The target is a Rhodobacterales transcriptional regulator with an XRE-family HTH domain.

Target sequence: MLHRKLKEARLGAGLTMEAAAEKLSLTQSTISRIEAGDTGVTSQRLVDLASAYGVSPSALLDGSVVRSMSETDLDRLGMVIEFVEASLADAKPRPQPSQIKDVVVTIFKQETAIAWETGASFDPSRYQDLVALLFKQKGQAR

Starting binder sequence: SRELERYILNIPRQLKRIAEAKVAAAGGDKKEDARIRQNLKYQVHVFPILAAGDENADVDAVIRAV

This is the structural model for those sequences.
């Protein structure tokens, strides 16, 4: 939840609610309501809070954003799955299903953050060397 | 153990070596150099998560250390 992440960020910055309110030109009551989840946070206020607490807005959103996956997110996931599956063709022994899942999920999370922050689309070439090394068959040159 | 430590450290070193070879092959193309180095950062960031579950690794520090 975003409101919990905001409280954690304030505490991590070593600020009381009063000090945070002063820094942001807000009231302590407003900080309290935001942290309780009693009021919404605009995009501009999120940016201001993140700056005051010394964190990025994306760090606040990673653990607190509850949204459905867009069609663009699903397309990106599909592209990651396809890339990882293609990379398995040369893997011997075949990685465990949990390892394959971890690679897919981790690449997807990073590419989602990249797309959100920069607008860049998934580029599998970013990971070709990493995945080749991770799936390298013991005793074979790659 | 020493085998696990060697494995964990060896992959980032290989990634950096591969990236440096690609930069040399690019022949001073600054756009390609920047792209290769950024891709190295993405790869190094993903590796600690996969190997040790460390989502907060300092990617630049890892690259400097290897």
């Amino acid at each position: 939840m975003l409101h919990r992440k905001l409280k954690e960020a304030r505490l991590g910055a070593g600020l009381t609610m009063e000090a945070a309110a002063e820094k942001l030109s807000l009231t302590q009551s407003t900080i309290s309501r935001i942290e309780a989840g009693d009021t919404g946070v605009t995009s501009q206020r999120l940016v201001d809070l993140a700056s005051a607490y010394g964190v990025s807005p994306s760090a606040l959103l990673d653990g607190s954003v509850v949204r459905s996956m867009s069609e663009t997110d699903l397309d990106r996931l599909g592209m990651v799955i396809e890339f990882v599956e293609a990379s398995l063709a040369d893997a011997k022994p075949r990685p465990q299903p949990s390892q394959i899942k971890d690679v897919v999920v981790t690449i997807f999370k990073q590419e989602t953050a990249i797309a959100w922050e920069t607008g860049a689309s998934f580029d599998p070439s970013r990971y070709q060397d990493l995945v080749a090394l991770l799936f390298k068959q013991k005793g074979q040159a790659r | 153990s020493r085998e696990l430590e060697r494995y964990i450290l060896n992959i980032p070193r290989q990634l950096k070596r591969i990236a440096e070879a690609k930069v040399a092959a690019a022949g001073g193309d600054k756009k390609e150099d920047a792209r290769i180095r950024q891709n190295l950062k993405y790869q190094v960031h993903v590796f600690p998560i996969l190997a040790a579950g460390d989502e907060n690794a300092d990617v630049d520090a890892v690259i400097r250390a290897v």

Nothing here was measured in a lab: both the structures and the effects of the changes are computer predictions.

## Design 1: I11E

I11, on the binder's first helix, rests against the target's L133. What does I11E do?

It is predicted to weaken binding, and the starting design remains the running best. The variant cannot be placed reliably on the target, but a charged glutamate is probably a poor partner for a nonpolar leucine.

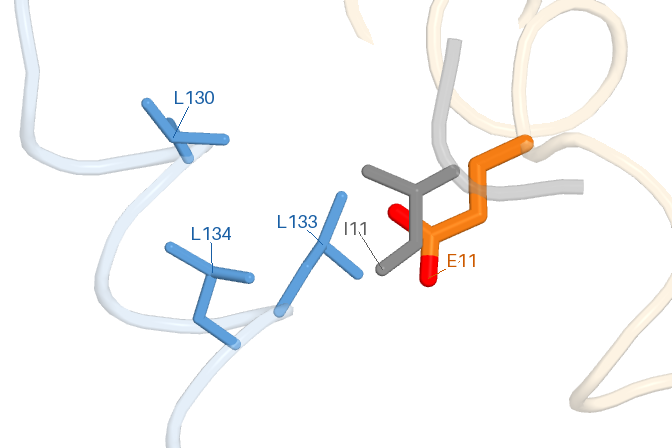
I11E overlaid on the earlier pose, with the old side chain gray, the new one orange, and target L130, L133 and L134 blue. The close-ups each come from a single predicted structure, whose polar contacts are dashed; the text counts only contacts that most of the models share.

## Design 2: Y42N

Y42, on the binder's second helix, lies against target Q110, I114 and R126, and its backbone hydrogen-bonds to Q110. How does Y42N fare?

Predicted binding stays about the same, and the change is not kept. The ring may be dispensable, though the new pose is too uncertain to show what asparagine does in its place.

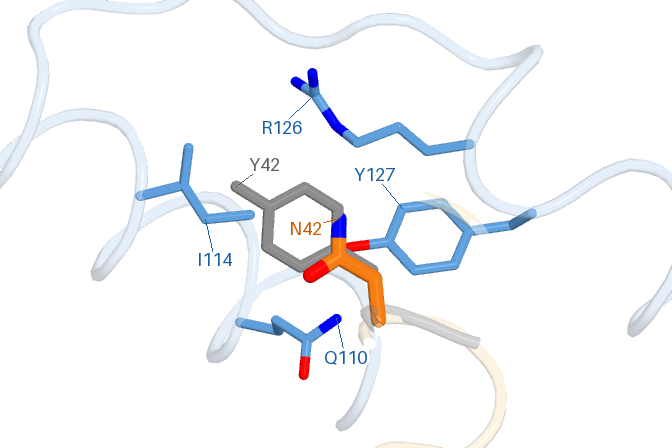
Y42N with target Q110, I114, R126 and Y127.

## Design 3: L15S/L50F

The binder's L15, in helix 1, touches target D129, L130 and L133, while its L50, in helix 2, meets target D102, V103 and T106. What follows from L15S/L50F?

This design comes out behind the running best in the prediction and is dropped. No dependable pose emerges. Serine may give up nonpolar contact, or phenylalanine may fit poorly, but the two effects cannot be separated.

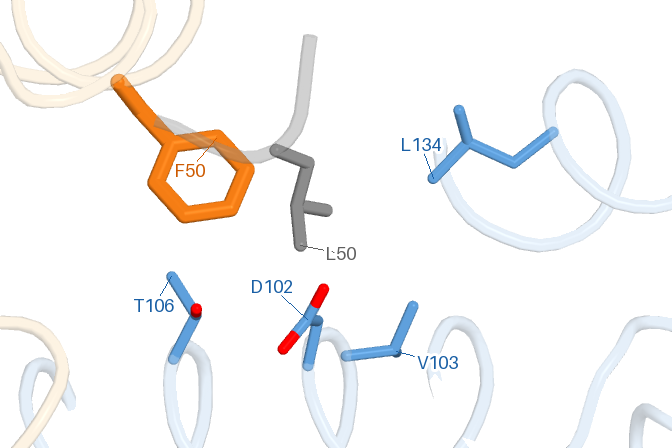
L50F overlaid on the earlier pose, with target D102, V103, T106 and L134.

## Design 4: L15M/Y42N

Binder L15 sits against target D129, L130 and L133, and binder Y42 against target Q110, I114 and R126. What happens with L15M/Y42N?

The pair is predicted to destabilize the complex, so the starting design stays. The new contacts are uncertain. Since Y42N alone makes little difference, suspicion falls on L15M or the combination; branched leucine may fit better than flexible methionine.

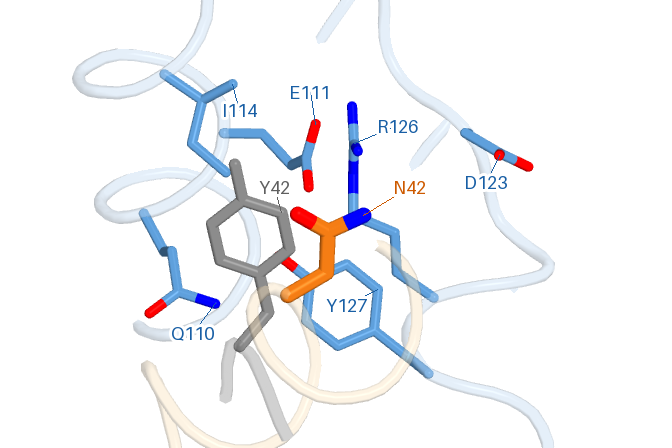
Y42N overlaid on the earlier pose, with target residues including Q110, I114 and R126.

## Design 5: P12T/H45R

P12, in binder helix 1, has no lasting contact with the target, and H45, in helix 2, only grazes target Q110. How does P12T/H45R compare with the running best?

It is predicted to bind more tightly and becomes the running best. R45 now lies against Q110. Hydrogen bonds appear from binder R35 to target S125 and from binder Q43 to the backbone of target D129, while binder I11 loses touch with target L133. Arginine's reach may help, as may removing a helix-disrupting proline, but neither change can be credited alone.

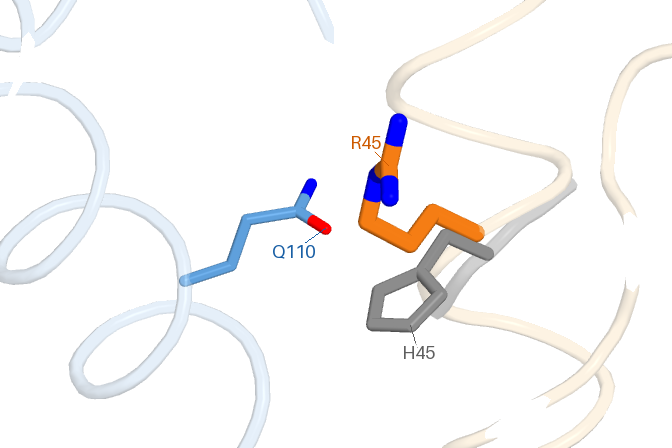
H45R with target Q110.

## Design 6: R6A/R37E

Neither R6, in binder helix 1, nor R37, in helix 2, consistently touches the target. What is the effect of R6A/R37E?

The design is predicted to bind much more weakly and is discarded. It has no trustworthy pose, and contacts do not explain the loss. The shift toward negative charge might disturb the binder's fold or its attraction to the target.

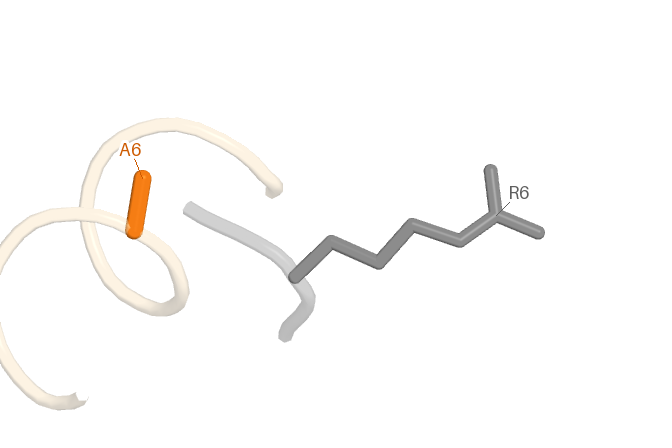
R6A overlaid on the earlier pose, with no target residue near enough to draw.

## Design 7: F47L

F47, in binder helix 2, presses against target L130 and L134. How does F47L turn out?

It comes out far ahead in the prediction, and F47L joins P12T/H45R in the running best. L47 keeps the contact with L130 but not L134. Binder I11 regains target L133, and the hydrogen bonds gained in design 5 disappear. The smaller side chain may let the helices settle more comfortably against the target.

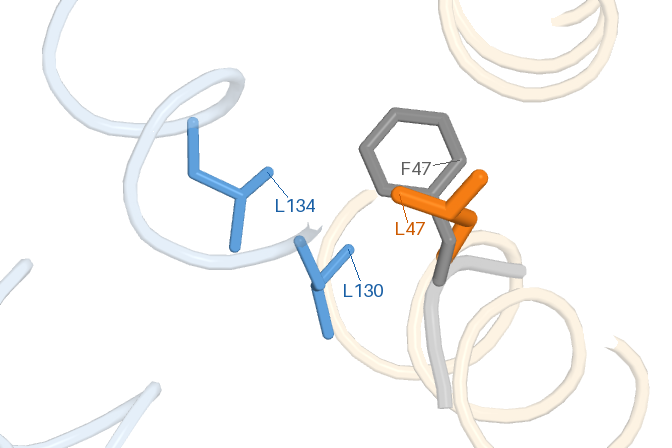
F47L with target L130 and L134.

## Design 8: L47M/E55D

Binder L47 touches target L130, and E55, in a binder loop, just brushes target K109. What does L47M/E55D do?

It is predicted to weaken binding greatly, and neither change is kept. M47 reaches both L130 and L134 of the target, as phenylalanine does, while D55 makes no regular contact. This fits a preference for a compact residue at 47, although the shorter acid at 55 could also be responsible.

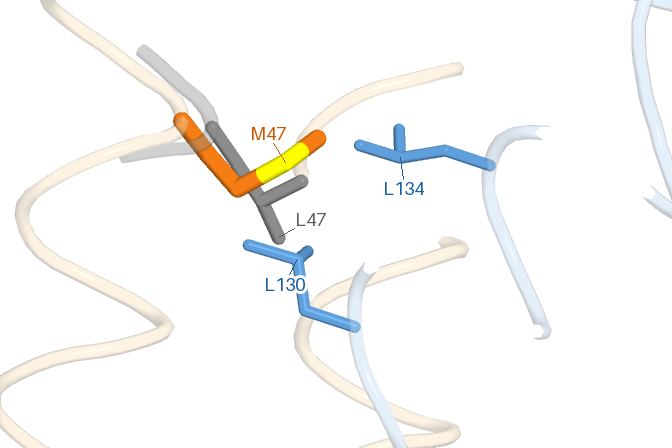
L47M with target L130 and L134.

## Design 9: R45T/E55T

In the running best, binder R45 only skims target Q110, as binder E55 does target K109. Where does R45T/E55T land?

It falls far behind in the prediction and is set aside. T45 grazes Q110, and T55 grazes target T106 and K109. Binder V46 gains contact with target Q110 but loses target L130. Trading a nonpolar partner for a polar one may be costly, though which change matters is unclear.

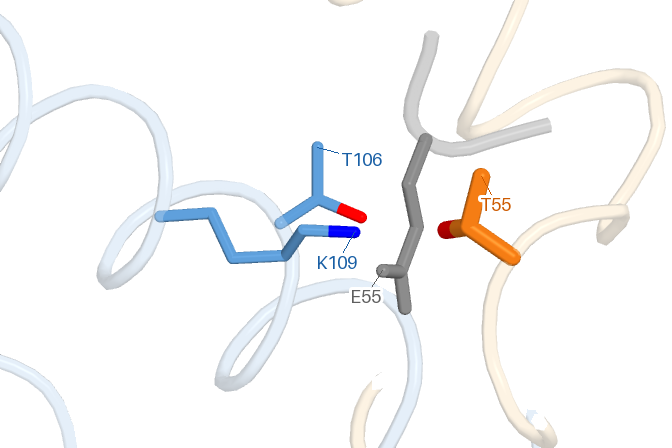
E55T with target T106 and K109, the earlier binder overlaid on the new pose.

## Design 10: P48L

P48 lies in binder helix 2 and has no persistent target contact. What comes of P48L?

The change is predicted to stabilize the complex and enters the running best. L48 also stays off the target, so the benefit is probably indirect. Unlike proline, leucine can donate a backbone hydrogen bond, which may steady the helix carrying much of the interface.

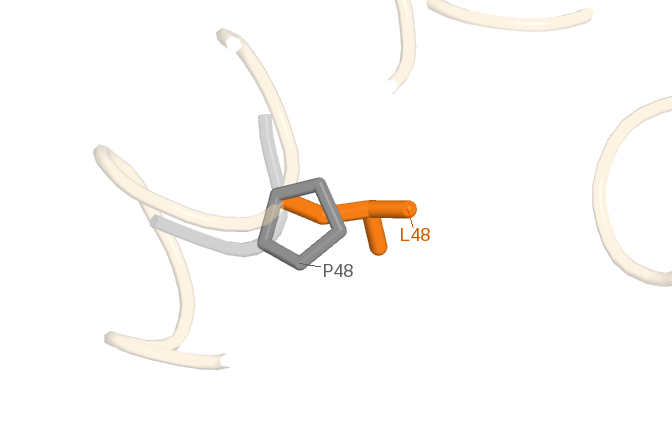
P48L, with no target residue close enough to show.

## Design 11: E5R

E5, early in binder helix 1, does not regularly meet the target. Does reversing its charge with E5R matter?

The prediction hardly moves, and the running best stands. R5 makes no lasting contact either, which probably explains the tolerance.

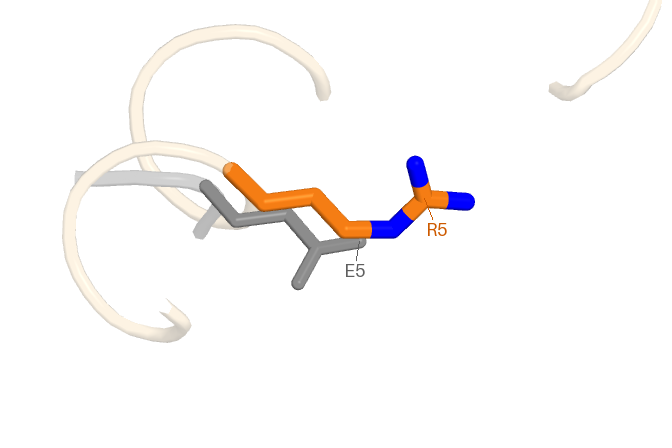
E5R, with no target residue within drawing range.

## Design 12: K22R

K22, in binder helix 1, forms a salt bridge with target D129. How does K22R fare?

It comes out about level in the prediction, so lysine stays. R22 forms the same bridge, suggesting that either positive side chain can partner this aspartate.

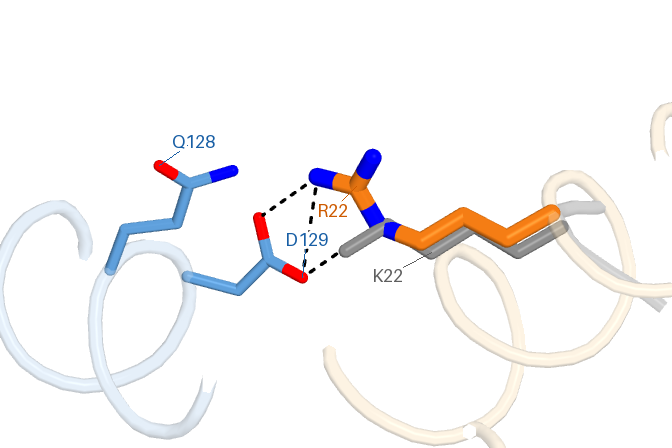
K22R with target Q128 and D129.

## Design 13: Q14M

Q14, in binder helix 1, leans on target L133. What does Q14M bring?

Predicted binding is essentially unchanged, and glutamine is retained. M14 also rests on L133, so a more nonpolar side chain seems to add little here.

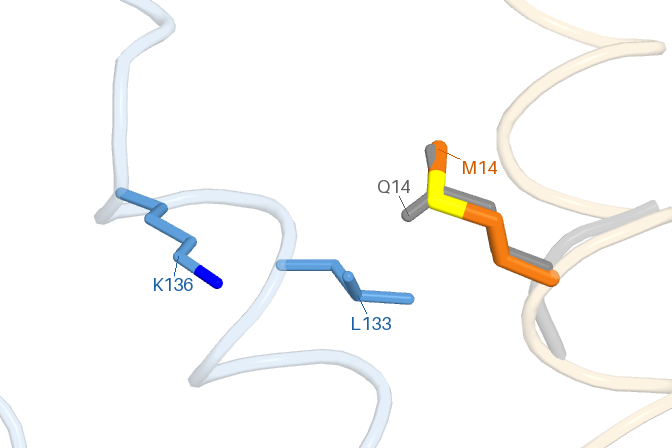
Q14M with target L133 and K136.

## Design 14: A21E

A21, in binder helix 1, has no consistent partner on the target. What happens with A21E?

The design is predicted to bind about as tightly as the running best, which stays. E21 finds no partner either, so its charge probably lies clear of the interface.

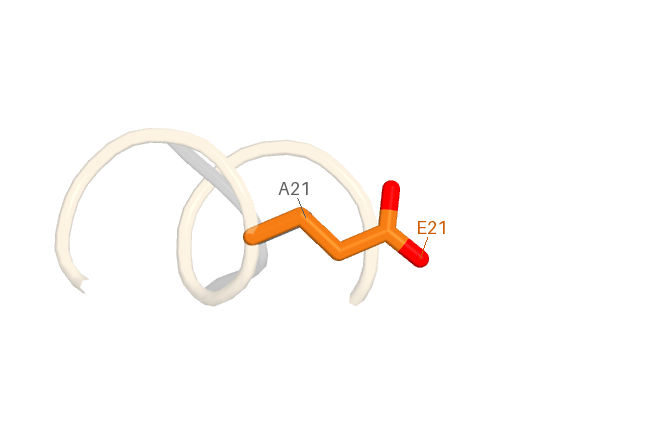
A21E, with no target residue near enough to appear.

## Design 15: L50N

L50, in binder helix 2, nestles against target D102, V103 and T106. What is the result of L50N?

It is predicted to destabilize the complex severely and is rejected. No reliable pose is available. Asparagine is close to leucine in size but polar, so the likely cost is lost nonpolar packing against V103 and T106.

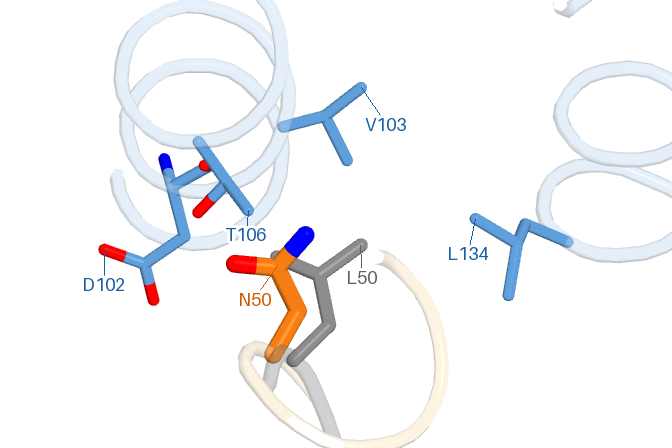
L50N overlaid on the earlier pose, with target D102, V103, T106 and L134.

## Design 16: E3A

E3, near the start of binder helix 1, makes no sustained target contact. How does E3A compare?

It neither strengthens nor weakens predicted binding appreciably and is not carried forward. A3 likewise stays off the target, suggesting little role at the interface.

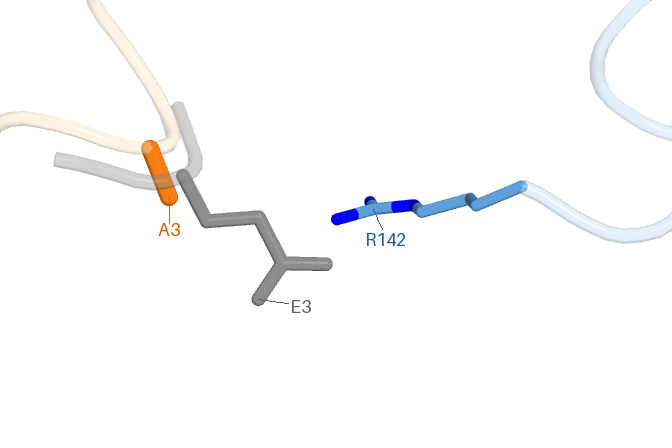
E3A with target R142.

## The overall best

Design 10 is the best overall. It carries P12T/H45R/F47L/P48L and is predicted to bind far more tightly than the starting design, with a confidently modelled interface.

Final binder sequence: SRELERYILNITRQLKRIAEAKVAAAGGDKKEDARIRQNLKYQVRVLLILAAGDENADVDAVIRAV

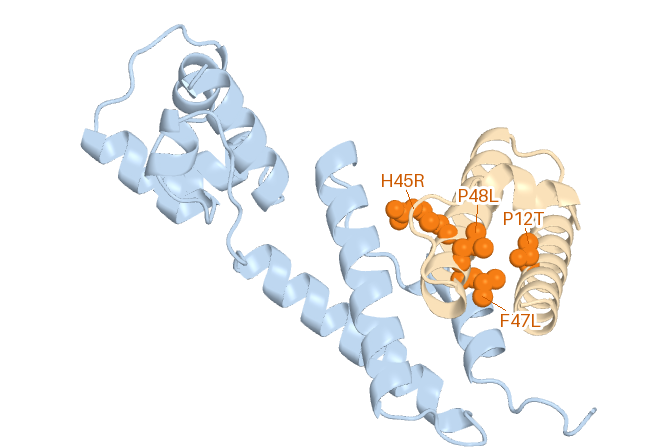
The whole final complex, with the target pale blue, the binder pale orange, and side chains that differ from the start as orange spheres.

## What this target wants

The predictions favor nonpolar side chains over the target's helical surface. In binder helix 1, I11 and L15 cover target L133, and L15 also meets L130. Binder I18 and a positive residue at 22, lysine or arginine, engage target D129. Position 14 accepts glutamine or methionine.

In binder helix 2, nonpolar V46, I49 and L50 gather around target T106, with V46 extending to Y127 and L130, and L50 to V103. Polar groups add hydrogen bonds: binder N39 to target R126, binder Q43 to the backbone of target L130, and binder R45 and the Y42 backbone to target Q110. Leucine is favored over phenylalanine at 47 and over proline at 48, probably for fit and helix shape rather than added contact.

The predictions disfavor glutamate at binder position 11 and asparagine at 50. Replacing L15, E55, R45 or the R6 and R37 pair also calls for caution, although that evidence comes only from combined changes.